The target is a flavodoxin family protein from an uncultured Veillonella species.

Target sequence: MSTIILYSSLTGNTKSVAEAMASVMPEGTPCVPVKEAPANLGDYDTVFLGFWVDRGTANKEATKLIETLTNKHIVFFATLGMYADSDHARESIEKASALLPNKESL

Starting nanobody binder, numbered sequentially like the target: EVQLVESGGGLVQPGGSLRLSCAASGYTSSPIARGWYRQAPGKGREFVAAIVLAGIEIYADSVKGRFTISRDNSKNTVYLQMNSLRAEDTAVYYCAATDINNPTAKYWGQGTQVTVSS

All structures and outcomes here come from computed predictions of the interface, not from measurements of binding.

## Round 1: I100->M

Q: How does the binder fare with I100->M in CDR3?

A: The replacement is predicted to be neutral, so the starting design remains the baseline. Isoleucine rests against target V17 and A84, while the more flexible methionine reaches only V17. Binder Y37 and T98 each lose a hydrogen bond too, with no evident cost.

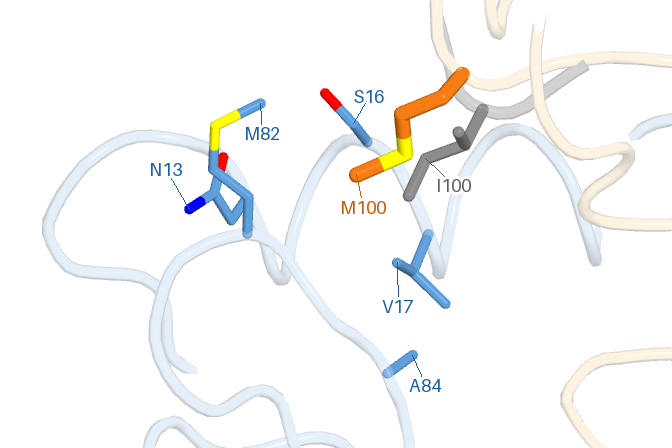
I100->M near target V17, M82 and A84, with the old side chain gray, the new one orange and target residues blue. The close-ups each come from a single predicted structure, whose polar contacts are dashed; a bond that most other predictions lack is treated as absent in the text.

## Round 2: T98->F

Q: What does T98->F, also in CDR3, do?

A: It is inferior by the score and is dropped. Threonine lies against target A20 and hydrogen-bonds to target S23. With phenylalanine, the binder cannot be placed reliably. The ring has no hydroxyl and is probably too bulky so close to the target helix.

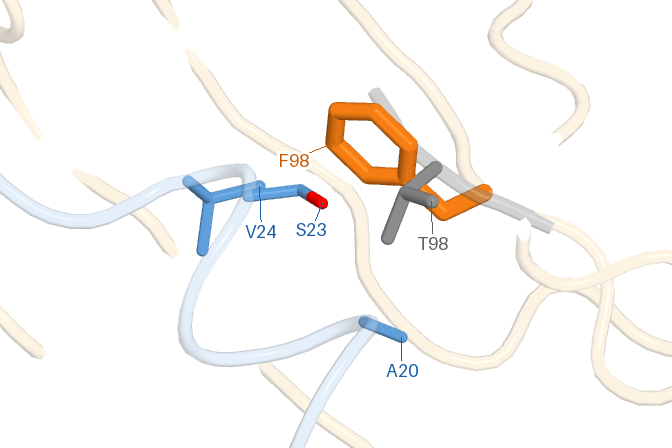
T98->F beside target A20, S23 and V24.

## Round 3: K106->R

Q: Does K106->R in CDR3 make a difference?

A: It is predicted to be neutral, and lysine stays. Both long, positive side chains lean on target S23 and donate a hydrogen bond to its backbone. New contacts from binder L53 to target F48 and binder I100 to target S16 bring no clear gain.

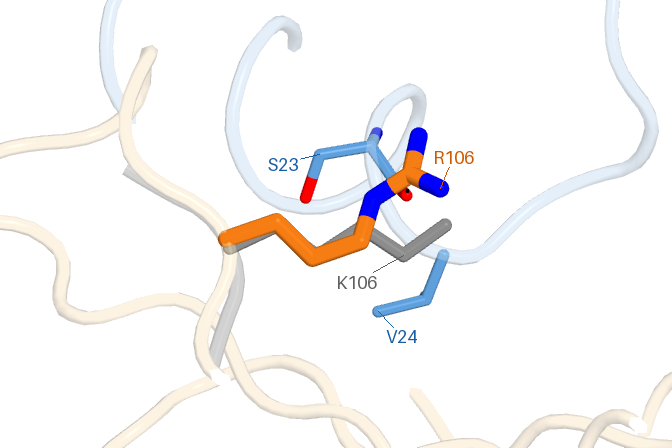
K106->R with target S23 and V24.

## Round 4: V52->I

Q: What follows from V52->I in CDR2?

A: The two designs are about level by the score, so the baseline stands. Valine touches target M21, and isoleucine, one carbon larger, also reaches target F48. This hydrophobic patch seems to have room for either.

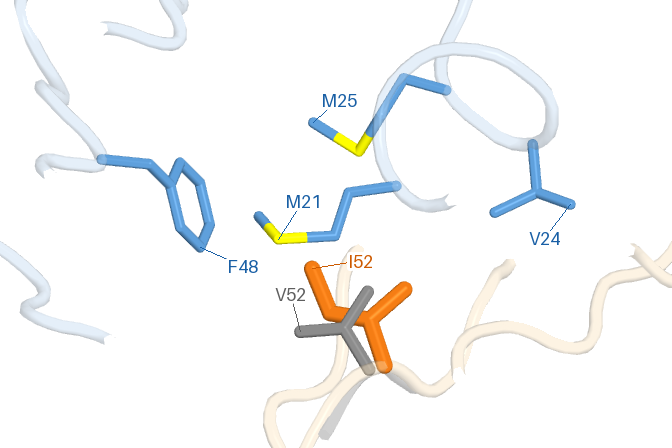
V52->I among target M21, V24, M25 and F48.

## Round 5: G55->R

Q: How does G55->R in CDR2 turn out?

A: It is predicted to be beneficial and becomes the baseline. Glycine has no lasting contact with the target, whereas arginine grazes target V75 and F76. Binder V52 now meets target F48, while binder Y37 and F47 stop packing against target V24. The gain may reflect a small shift in how the binder sits, since arginine's own contacts are light.

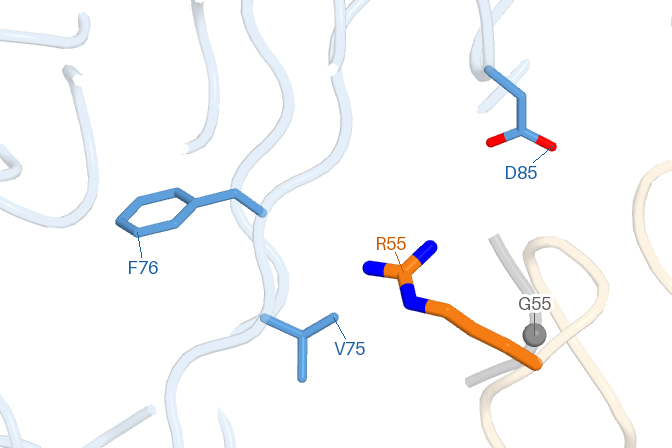
G55->R with target V75, F76 and D85.

## Round 6: I32->F

Q: What happens with I32->F in CDR1?

A: The prediction is deleterious, and isoleucine is retained. It fits against V17 and A20 on the target helix, but the phenylalanine variant has no dependable modelled placement. Both residues are hydrophobic, so the likely trouble is the size and rigid shape of the ring.

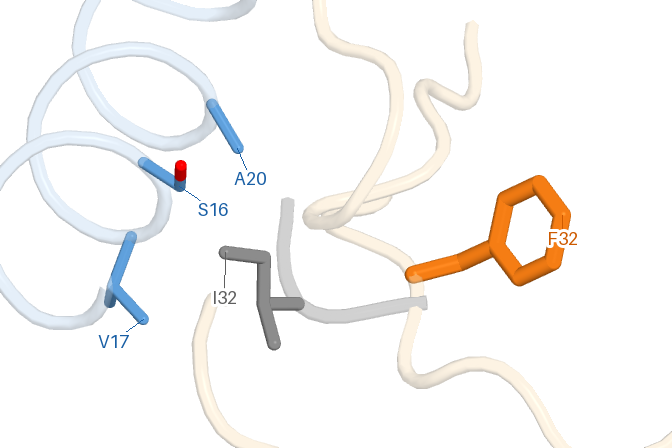
I32->F next to target S16, V17 and A20.

## Round 7: D99->Y

Q: What is the effect of D99->Y in CDR3?

A: The variant is superior by the score, so Y99 joins R55 in the baseline. Neither aspartate nor tyrosine makes steady contact with the target. Elsewhere, binder I32 gains target M21, binder Y37 regains target V24, and binder I58 trades target F48 for P26. Removing the charge or reshaping the loop might help indirectly, but the contacts do not settle why.

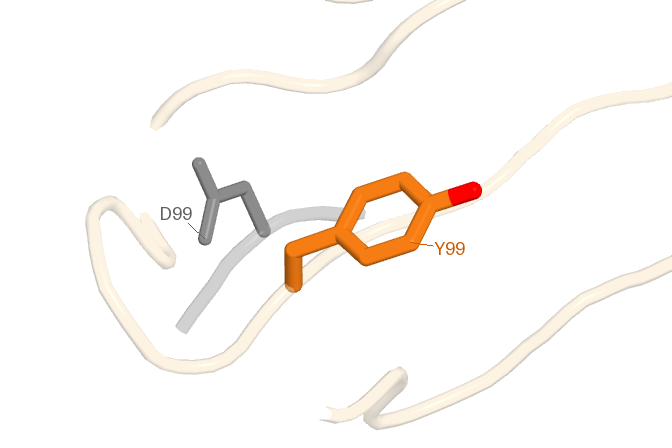
D99->Y, with the old binder overlaid on the new pose and no target residue near enough to draw.

## Round 8: I100->L

Q: How does I100->L in CDR3 compare?

A: It is predicted to be neutral and is not adopted. Isoleucine spans target V17 and A84, while leucine lies along the target loop at A84 and D85. Together with the methionine result, this suggests that several hydrophobic shapes serve about equally here.

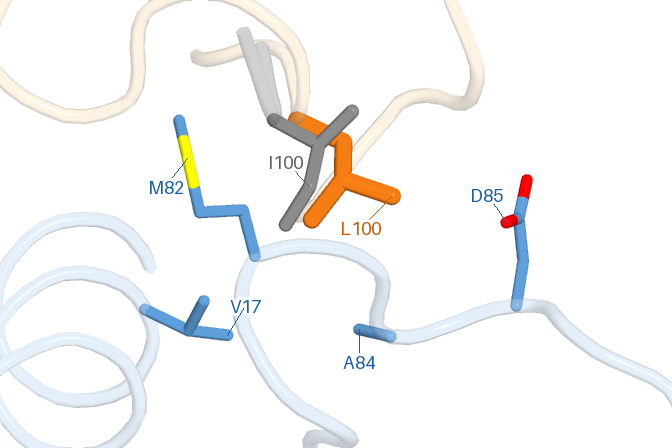
I100->L near target V17, M82, A84 and D85.

## Round 9: A33->F

Q: What comes of A33->F in CDR1?

A: The score is essentially unchanged, and alanine stays. Alanine touches target V24, and phenylalanine adds target A20. Binder F47 and A50 also gain V24, and the backbone of binder S30 hydrogen-bonds to target D85. However, binder Y37 loses its packing on V24 and its hydrogen bonds to the backbone of target V24 and M25. The gains and losses appear to cancel.

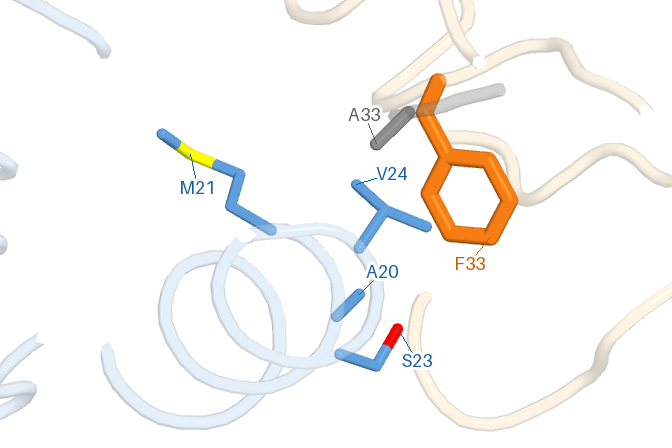
A33->F beside target A20, M21, S23 and V24.

## Round 10: L53->V

Q: Where does L53->V in CDR2 leave the design?

A: Far inferior by the score, so the baseline keeps leucine. Leucine nestles among target M21, F48 and F77. The shorter valine retains F77 and picks up target A84, but misses M21 and F48. Binder Y37 and T98 each lose a hydrogen bond, and binder I100 loses target V17. Leucine's reach into this hydrophobic cluster probably steadies the wider interface.

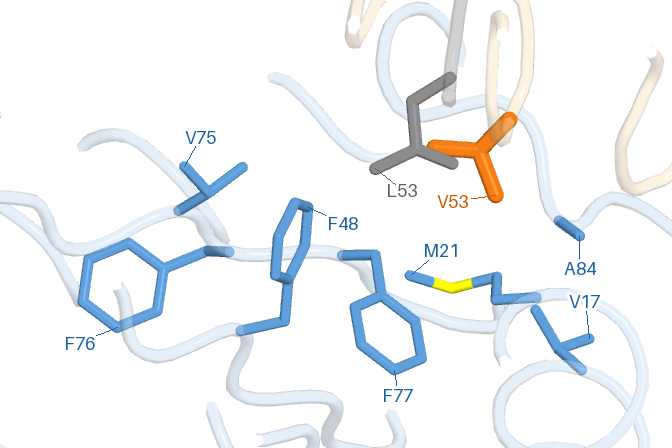
L53->V among target residues including M21, F48, F77 and A84.

## Round 11: V52->I

Q: What does V52->I in CDR2 do now that the baseline carries R55 and Y99?

A: Again the prediction is neutral, and valine remains. It already touches target M21, M25 and F48, and isoleucine meets the same residues. The extra carbon finds no new partner.

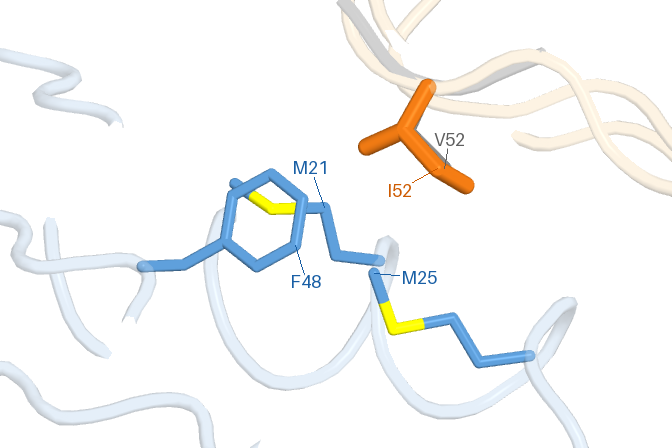
V52->I with target M21, M25 and F48.

## Round 12: T98->W

Q: How does the binder respond to T98->W in CDR3?

A: The replacement is predicted to be strongly deleterious and is discarded. In this baseline, threonine sits against target A20 and hydrogen-bonds to its backbone. Tryptophan leaves the binder's position uncertain, as phenylalanine does, which suggests there is too little space for an aromatic ring.

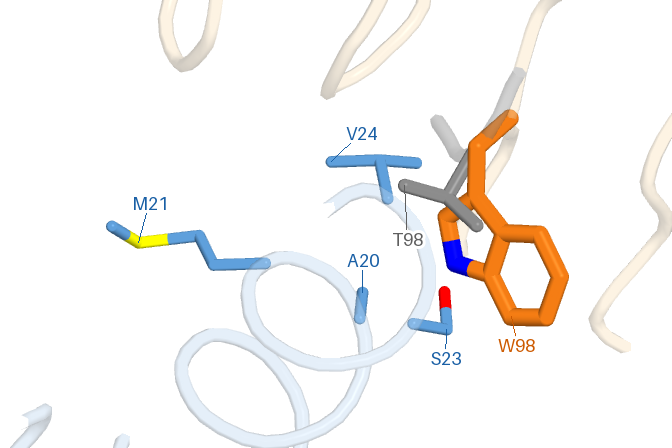
T98->W near target A20, M21, S23 and V24.

## Round 13: P103->T

Q: What results from P103->T in CDR3?

A: The variant is far inferior by the score, and proline is kept. Proline rests on target S16, whereas threonine holds no consistent contact. Binder I32 loses target M21, and binder V52 and L53 lose target F48, although binder F47, I58 and D61 gain contacts. Proline restricts the backbone, so it may hold CDR3 in a shape that seats the whole binder.

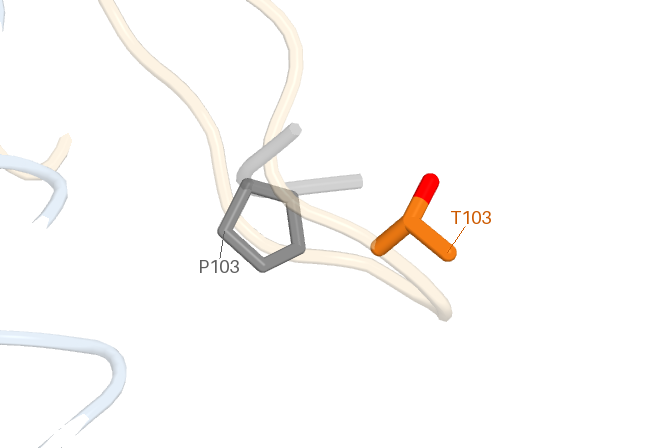
P103->T, with the old binder superimposed on the new pose and no target residue close enough to show.

## Round 14: A33->M

Q: What about A33->M in CDR1?

A: This one is predicted to be deleterious, leaving the baseline unchanged. Methionine, like alanine, touches only target V24, while binder Y37 loses its packing there and its hydrogen bonds to the backbone of target V24 and M25. Both larger residues tried here thus seem to displace Y37, but only phenylalanine brings compensating contacts.

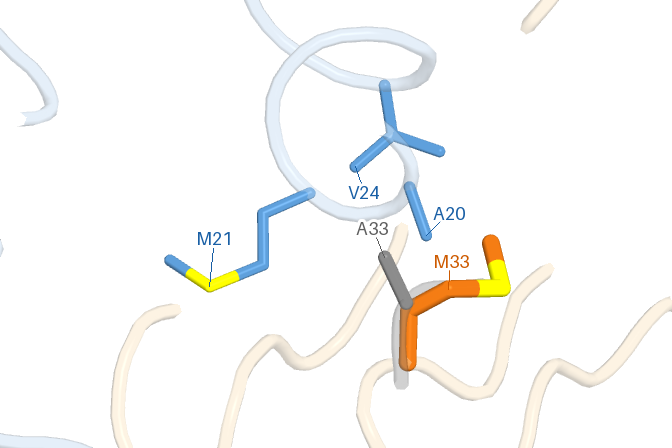
A33->M beside target A20, M21 and V24.

## Round 15: T98->D

Q: How does T98->D in CDR3 fare?

A: By the score it is far inferior, so threonine stays. Aspartate still touches target A20, but hydrogen-bonds to target S23 instead of the A20 backbone. Binder I32 loses target V17 and M21, and binder L53 loses target F48, while binder A50 and R55 gain contacts. Aspartate is small, so the likely problem is a charge that is costly to bury and cannot donate a hydrogen bond to a backbone carbonyl.

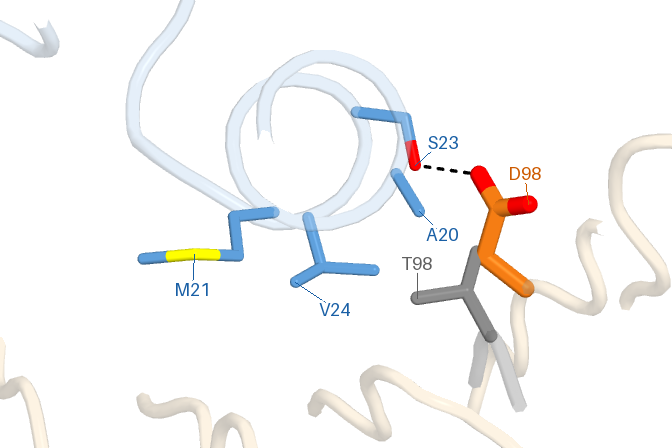
T98->D with target A20, M21, S23 and V24.

## Round 16: S30->R

Q: What does S30->R in CDR1 bring?

A: It is predicted to be beneficial and enters the baseline. Serine only brushes target D85, while arginine extends lightly along target A84, D85 and S86. Its positive charge may be attracted to D85, though no firm salt bridge is evident.

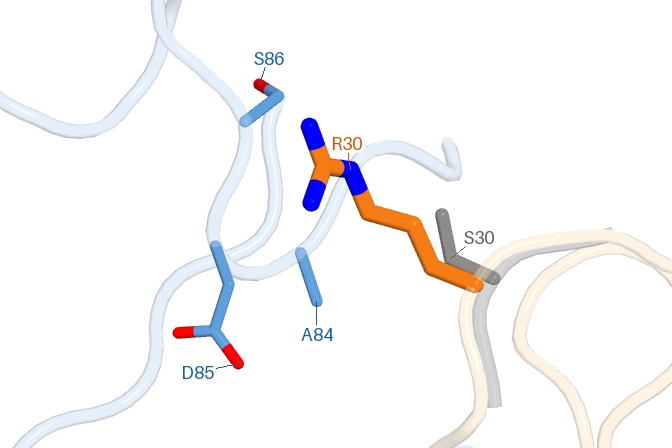
S30->R near target A84, D85 and S86.

## What the predictions favor

The best design carries S30->R, G55->R and D99->Y. It is far superior to the start by the score, and its predicted interface is moderately confident.

Final sequence: EVQLVESGGGLVQPGGSLRLSCAASGYTSRPIARGWYRQAPGKGREFVAAIVLARIEIYADSVKGRFTISRDNSKNTVYLQMNSLRAEDTAVYYCAATYINNPTAKYWGQGTQVTVSS

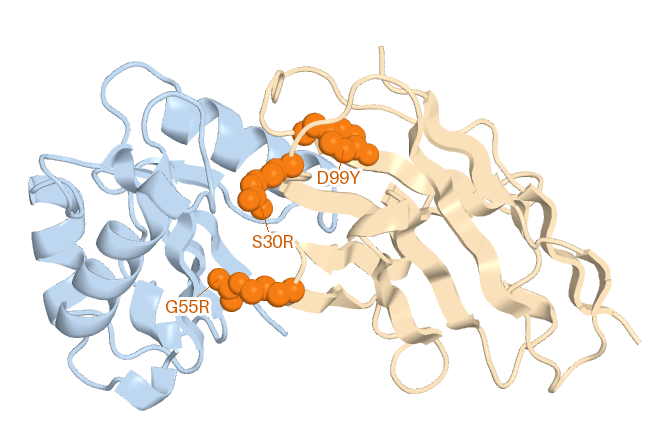
The whole final complex, with the target pale blue, the binder pale orange and the side chains that differ from the start as orange spheres.

The predictions favor a hydrophobic core fitted to target V17, A20, M21, V24, M25, F48 and F77. On the binder, that means isoleucine at 32, leucine at 53 and valine or isoleucine at 52, flanked by I56, I58 and F47, whose roles are untested by replacement. Position 100 accepts isoleucine, leucine or methionine.

Hydrogen bonds to the target backbone complete the fit. Binder position 98 favors a small, uncharged threonine facing target A20, and position 106 takes lysine or arginine facing target S23. Alanine at binder position 33 leaves room for binder Y37 to bond to target V24 and M25, and proline at 103 seems to brace CDR3.

The predicted gains come from the margins of the interface: arginine at binder positions 30 and 55, and tyrosine at 99, which has no steady target contact. The changes to avoid in the binder are aromatic rings at 32 or 98, a negative charge at 98, methionine at 33, shortening L53 to valine and exchanging P103 for threonine.